# Side-chain swaps in a minibinder against a Vibrio HigA antitoxin

The starting design was an 89-residue helical minibinder that lay with its second and third helices against a HigA family addiction module antitoxin from Vibrio. All the structures and binding effects described here came from computation, with no measurement behind them.

Target sequence: MIAWGSSERSNQNARTKHEPVGVGTILKTEFLDSLSISESKLASALGIDKSVVDGLISGDITITPLMAAKLAIALGTTPDFWLNIQHAVDIWQSHRAIETIQQSITPLVTQR

Starting design: MSELERRIEEEIRLHEELSKRLKKLRGKESKSAQGFIKEFYNKLKELKKELEEASDEELEFPVNVLLIQASAGREFYSKKADEAEAAAQ

In silico complex, binder last:
Amino acid sequence: MIAWGSSERSNQNARTKHEPVGVGTILKTEFLDSLSISESKLASALGIDKSVVDGLISGDITITPLMAAKLAIALGTTPDFWLNIQHAVDIWQSHRAIETIQQSITPLVTQR
Amino acid sequence: MSELERRIEEEIRLHEELSKRLKKLRGKESKSAQGFIKEFYNKLKELKKELEEASDEELEFPVNVLLIQASAGREFYSKKADEAEAAAQ
Repeated sequence: MIAWGSSERSNQNARTKHEPVGVGTILKTEFLDSLSISESKLASALGIDKSVVDGLISGDITITPLMAAKLAIALGTTPDFWLNIQHAVDIWQSHRAIETIQQSITPLVTQR
Repeated sequence: MSELERRIEEEIRLHEELSKRLKKLRGKESKSAQGFIKEFYNKLKELKKELEEASDEELEFPVNVLLIQASAGREFYSKKADEAEAAAQ
């Protein structure tokens, strides 16, 4: 992979410039804050500890299919909405990981 | 116009159309939807501008990732707007 424009004058944060938004950011800004729902109230509605909600918001906890279903019920979305937001993040993170680990993995399939 | 440019322009147009619909609706759901749609509309416009100045190959991956999230939100909130508009009729 080649980041264009980075050889001498970099686009600031070119590798992260187009990083997708996290589930936690969407949850916090577009649902909780916009609808005046506290983290504690969400945790109570979902039947989980507030620390789990905090972890979802921070990104320390990755959304699972079960959690997507809980959020869908509580917030009036579909599970697909949350899972698609996370899917983009997973794709992005996987491509970044390749950059980091490529030298330590032996290719088993011809890359030409 | 490249296929990649066509895809992002179409999504931009769909966001504009949905934004107009959402502005006519009331309530907390409309406020949440407007925030999401505005955020992704801005991201789409910025990336389209970059695409006009860079090669499609260099930006294909970021465009595809952005379109996943932008279209997911637009599809969801379009259904919400449909429901709200039907209830108002």

On the binder's second helix, Phe36 sat among target Ile26, Glu30, Phe81 and Ile85, Phe40 rested on target Val21, and Glu50 reached a target loop at Lys17 and His18. On the third helix, Phe61, Val65, Ile68 and Ala72 followed the target helix running from Asn84 to His95. Binder Gln69 hydrogen-bonded to the target backbone, and binder Phe76 and Lys80 lay near target Gly76.

1. The first mutant changed binder Lys80 to Arg, and the modelled interface held level. The lysine had donated a hydrogen bond to the backbone of target Gly76, whereas the arginine kept the positive charge but only grazed that residue. The bond apparently counted for little, and the starting sequence remained the working design.

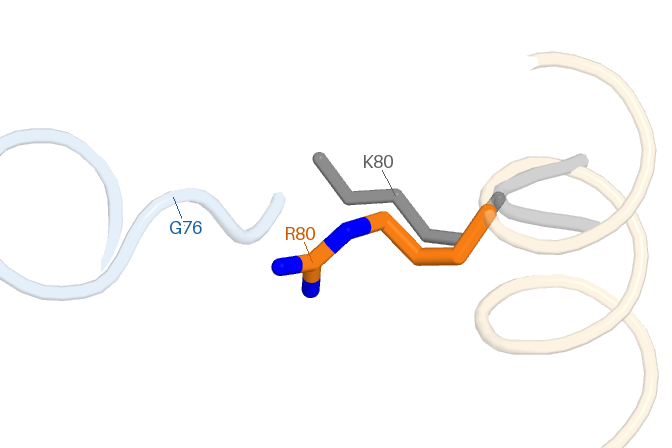
Binder Lys80 to Arg beside target Gly76, with the old side chain gray, the new one orange and the target blue. Throughout, dashed lines are the polar contacts of just the one model drawn; the text goes by what most predictions agree on, which may be fewer bonds.

2. Swapping binder Pro62 to Ser made no real difference by the score. Serine touched target His18 as proline had, and binder Glu39 and Phe40 picked up contacts at the target's amino terminus. Those additions brought no net advantage, and the swap was set aside.

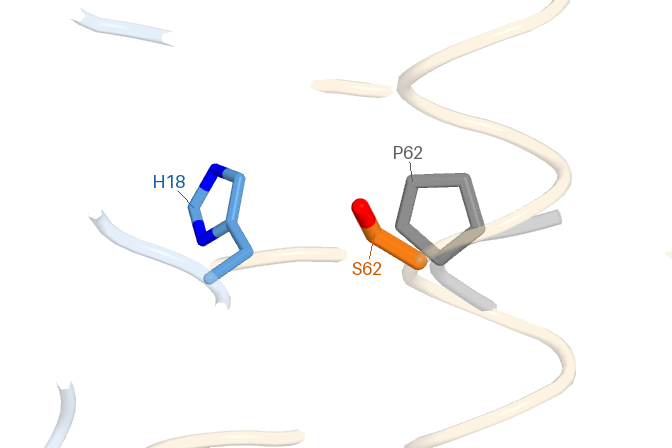
Binder Pro62 to Ser, with target His18.

3. With binder Phe76 changed to Thr, the modelled interface neither improved nor deteriorated. The small threonine gave up target Gly76 but still reached Thr77 and Phe81, which suggested that this patch did not require a large aromatic ring. The working design kept its phenylalanine.

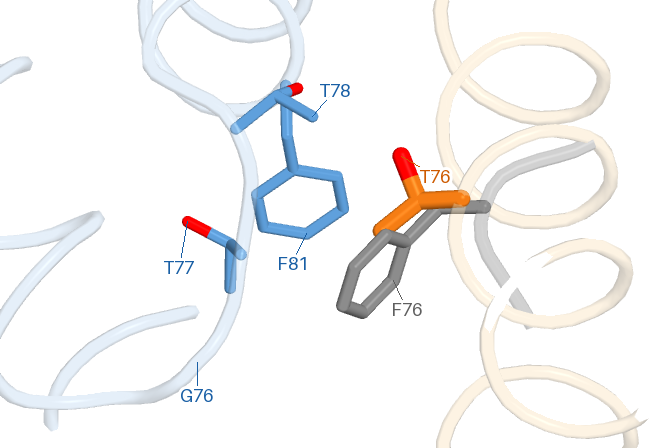
Binder Phe76 to Thr, near target Gly76, Thr77, Thr78 and Phe81.

4. Binder Ser32 to Pro came out about even with the working design and was not adopted. Proline has no hydroxyl, so the hydrogen bond to the backbone of target Glu30 gave way to nonpolar contact with target Phe31 and Leu35. Elsewhere, binder Phe36 eased away from target Glu30, while binder Tyr77 met target Phe81. Gains and losses may have cancelled.

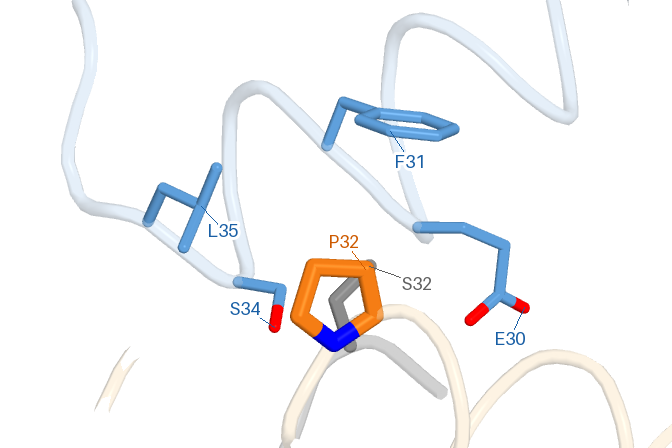
Binder Ser32 to Pro, alongside target Glu30, Phe31, Ser34 and Leu35.

5. When binder Gln69 went to Tyr, the modelled interface deteriorated sharply. Glutamine had fitted among target Pro20, Ile85 and Ala88, hydrogen-bonding to the backbones of Val21 and Ile85 and so bridging a loop and a helix. The mutant could not be placed reliably on the target. A bulky phenol probably could neither fit that space nor reproduce the bonds of an amide.

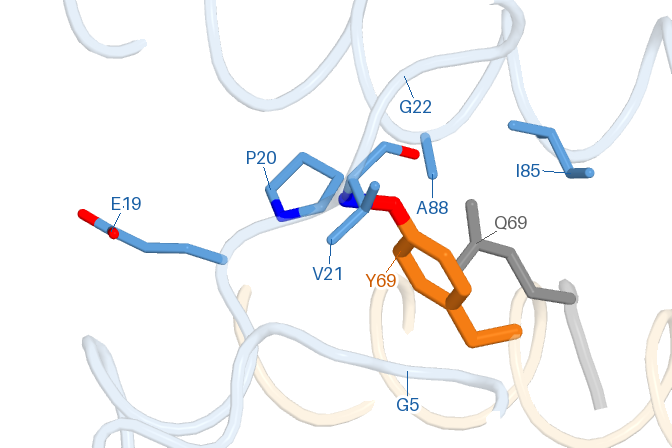
Binder Gln69 to Tyr, among target residues including Pro20, Val21, Ile85 and Ala88.

6. The mutant taking binder Ala72 to Phe was inferior by the score. Both side chains touched target Asn84. New contacts appeared elsewhere, but binder Ile68 lost target His87 and Ala88, and binder Gln69 no longer nestled against target Ile85. The larger ring may have propped this stretch of helix away from the target.

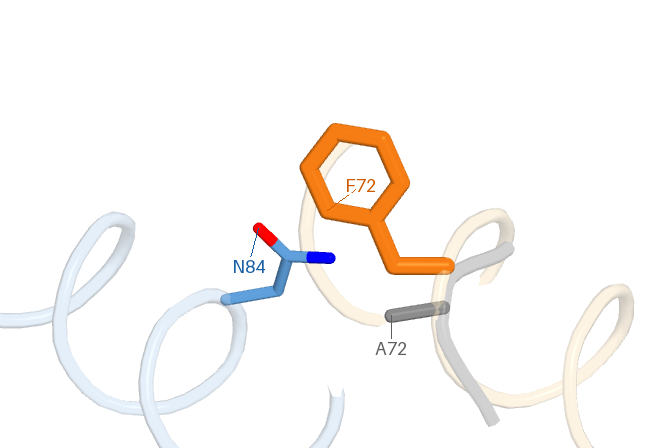
Binder Ala72 to Phe, opposite target Asn84.

7. Two binder swaps came together, Phe40 to Gln and Glu58 to Phe, and the result was far inferior by the score. Phe40 had covered target Val21, while Glu58 had only brushed target Trp4. No trustworthy arrangement of the complex emerged. Losing nonpolar cover over the valine was a plausible cause, but neither swap was tested alone.

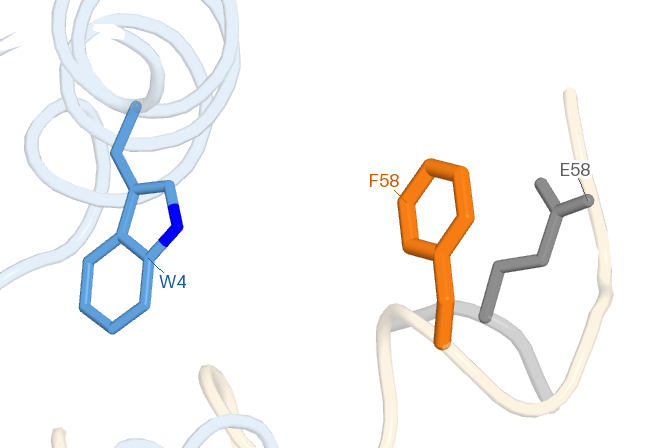
Binder Glu58 to Phe, with target Trp4.

8. Changing binder Glu50 to Tyr made the modelled interface deteriorate greatly. Glutamate had formed a salt bridge with target Lys17 and a hydrogen bond with His18. Tyrosine instead bonded to the backbone of target Ser10 and leaned on Ala14. Those contacts seemed a poor substitute for a carboxylate facing a positively charged loop.

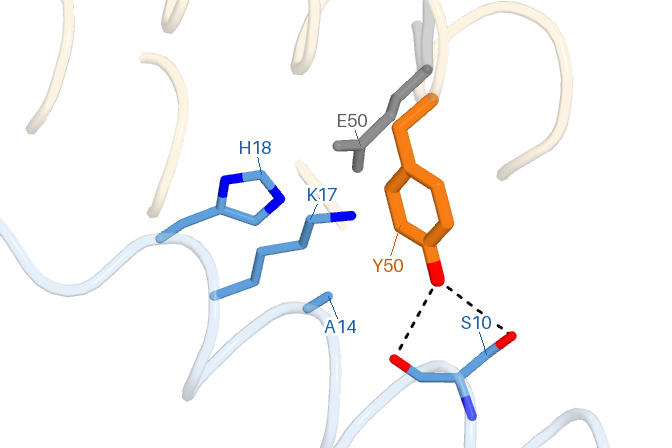
Binder Glu50 to Tyr, with target Ser10, Ala14, Lys17 and His18.

9. Binder Glu50 to Asn, paired with Gln69 to His, proved far inferior by the score. The prediction gave no dependable placement, so there were no new contacts to read. Asparagine lacks the charge for a salt bridge to target Lys17, and a histidine ring might miss the backbone groups that glutamine had reached. Either could have been responsible.

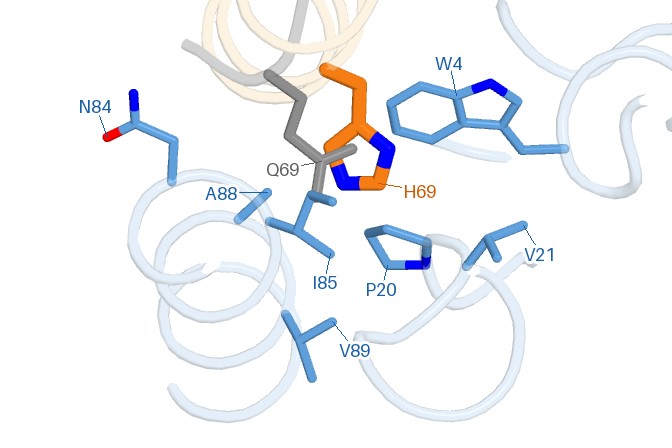
Binder Gln69 to His, amid target residues including Pro20, Val21, Ile85 and Ala88.

10. Combining binder Ile68 to Val with Lys80 to His brought a large deterioration in the modelled interface. The shorter valine kept target Ala88 but lost His87, and the histidine found no lasting partner. Since arginine at position 80 had shed the bond to target Gly76 without penalty, suspicion fell on the trimmed isoleucine or on histidine itself, though the pairing could not separate them.

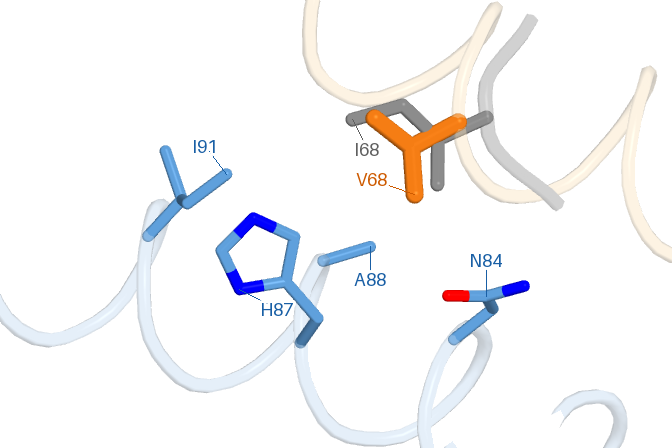
Binder Ile68 to Val, facing target Asn84, His87, Ala88 and Ile91.

11. Binder Ser32 to Leu was inferior by the score. Leucine traded the hydrogen bond to the backbone of target Glu30 for contact with target Ser34 and Leu35. Proline had lost that bond harmlessly, so the likelier cost was leucine's bulk shifting the helix: binder Phe36 lost target Ile26 and its backbone hydrogen bond to Glu30, and binder Phe40 left target Val21.

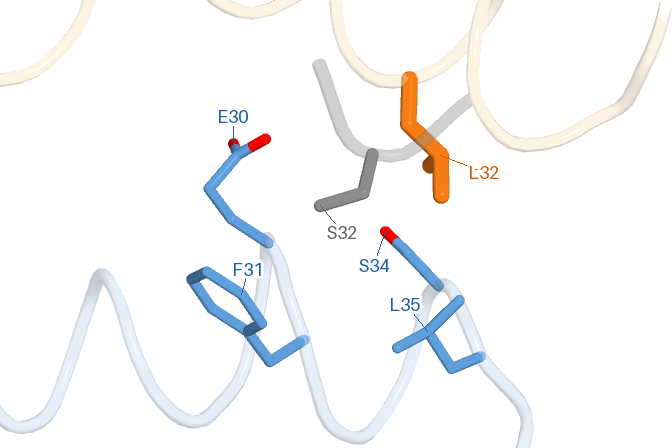
Binder Ser32 to Leu, near target Glu30, Phe31, Ser34 and Leu35.

12. With binder Glu39 swapped to Lys, the modelled interface improved. The glutamate had made no consistent contact, whereas lysine lay against target Ile26 and Glu30 and formed a salt bridge with the latter. Reversing the charge probably turned repulsion into attraction. Binder Lys43 also reached target Val21, and binder Tyr77 met target Phe81. This mutant became the working design.

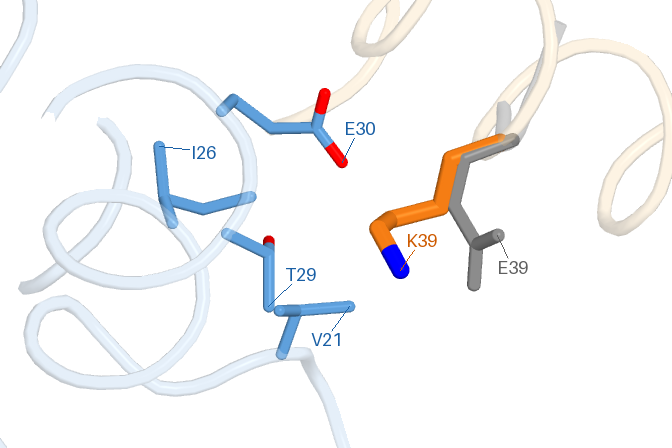
Binder Glu39 to Lys, with target Val21, Ile26, Thr29 and Glu30.

13. On that background, binder Pro62 went to Ala, and the modelled interface deteriorated. Alanine still touched target His18, and binder Glu58 gained a salt bridge to target Arg15, but binder Ile68 and Gln69 lost their packing against target His87 and Ile85, respectively. Serine had been tolerated here in the earlier background, so the local contacts did not explain the result; a subtle shift of the helix was one possibility.

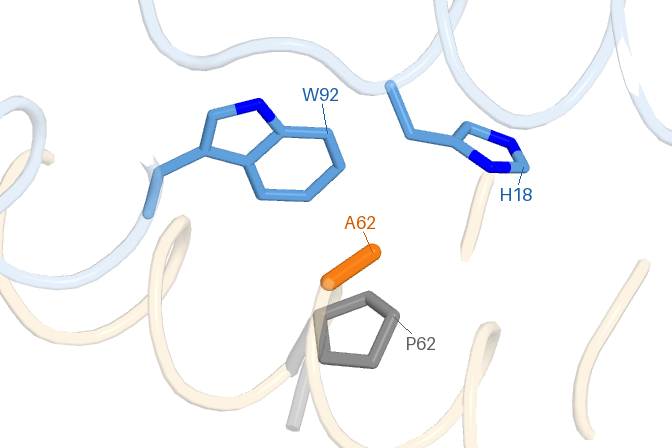
Binder Pro62 to Ala, with target His18 and Trp92.

14. A mutant carrying binder Phe40 to Ile and Gln69 to Met was inferior to the working design by the score. Isoleucine made no stable contact where the ring had met target Val21. Methionine fitted against target Val21, Ile85 and Ala88 but could not supply glutamine's hydrogen bonds. Either loss might have outweighed the contacts gained near target Ser34 and Ser36.

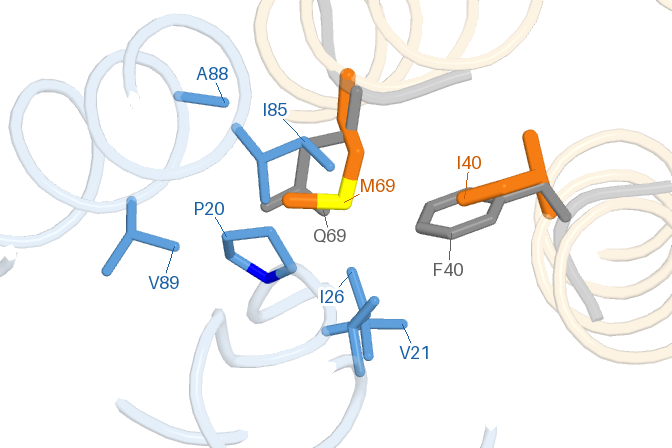
Binder Gln69 to Met and Phe40 to Ile, with target residues including Val21, Ile26, Ile85 and Ala88.

15. After binder Phe61 to Tyr and Lys80 to Gln, the modelled interface deteriorated. Tyrosine held target Trp92 and His95 but ceded Ile91 to binder Val65, while position 80 skimmed target Gly76 both before and after. Binder Lys39 also lost target Ile26, and binder Leu47 lost target His18. The added hydroxyl or the removed charge may have mattered, but the contacts gave no clear cause.

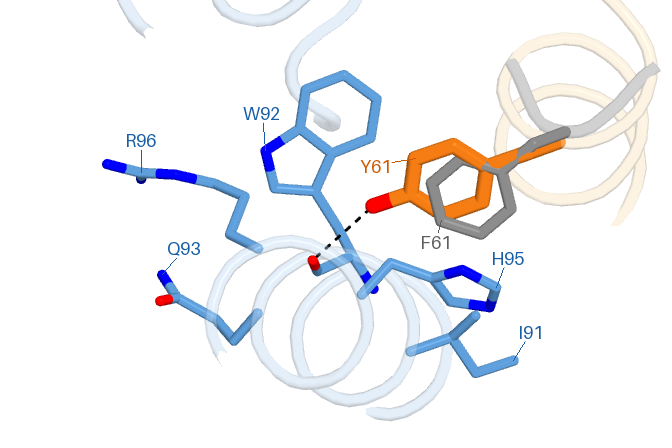
Binder Phe61 to Tyr, beside target residues including Ile91, Trp92 and His95.

16. Binder Phe61 to Leu together with Phe76 to His was superior by the score, and both swaps were kept. Leucine touched target Trp92 and His95, leaving Ile91 to binder Val65, much as tyrosine had. Histidine retained target Thr77 and Phe81 but not Thr78. Binder Ser32 gained a hydrogen bond to target Ser34, although binder Phe36, Lys39 and Phe40 gave up contacts. Smaller side chains may have let the helix settle more comfortably, but the contacts did not establish this, and neither swap could be credited alone.

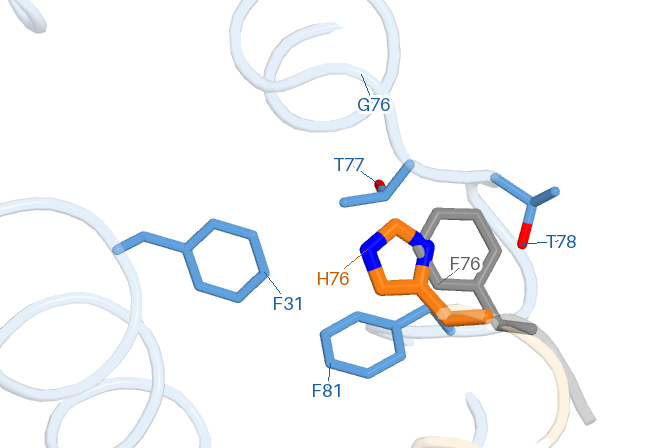
Binder Phe76 to His, with target Phe31, Gly76, Thr77, Thr78 and Phe81.

That mutant was the best design overall. It carried Glu39 to Lys, Phe61 to Leu and Phe76 to His, was far superior to the start by the score, and had a confidently predicted interface.

Final design: MSELERRIEEEIRLHEELSKRLKKLRGKESKSAQGFIKKFYNKLKELKKELEEASDEELELPVNVLLIQASAGREHYSKKADEAEAAAQ

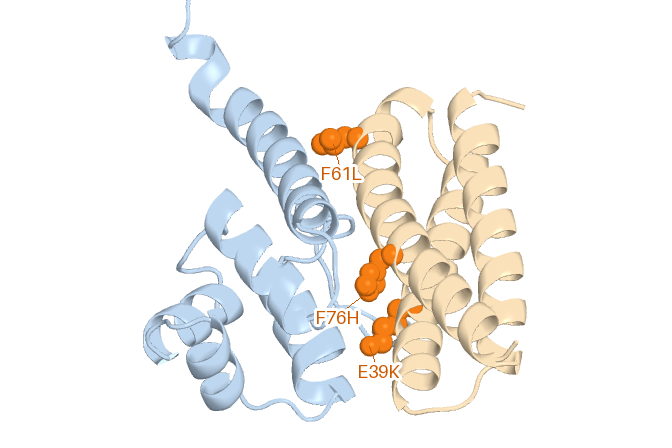
The whole final complex, with the target pale blue, the binder pale orange and the side chains that differ from the start as orange spheres.

For this target, the predictions favored well-matched polar side chains at three binder positions: glutamine at 69 to bond with the backbone of target Val21 and Ile85, glutamate at 50 for target Lys17 and His18, and lysine at 39 opposite target Glu30. Nonpolar contact surrounded these anchors. Binder Phe36 and Val65 supplied much of it but were never varied, while Phe40 and Ile68 looked worth keeping on the evidence of paired swaps alone. In the final model, binder Phe40 had moved to target Trp4.

The predictions also favored leucine at binder position 61, against target Trp92 and His95, in combination with histidine at 76, against target Thr77 and Phe81. They disfavored bulk at binder positions 32 and 72, alanine at 62, and every mutant that gave up the amide at 69 or the negative charge at 50.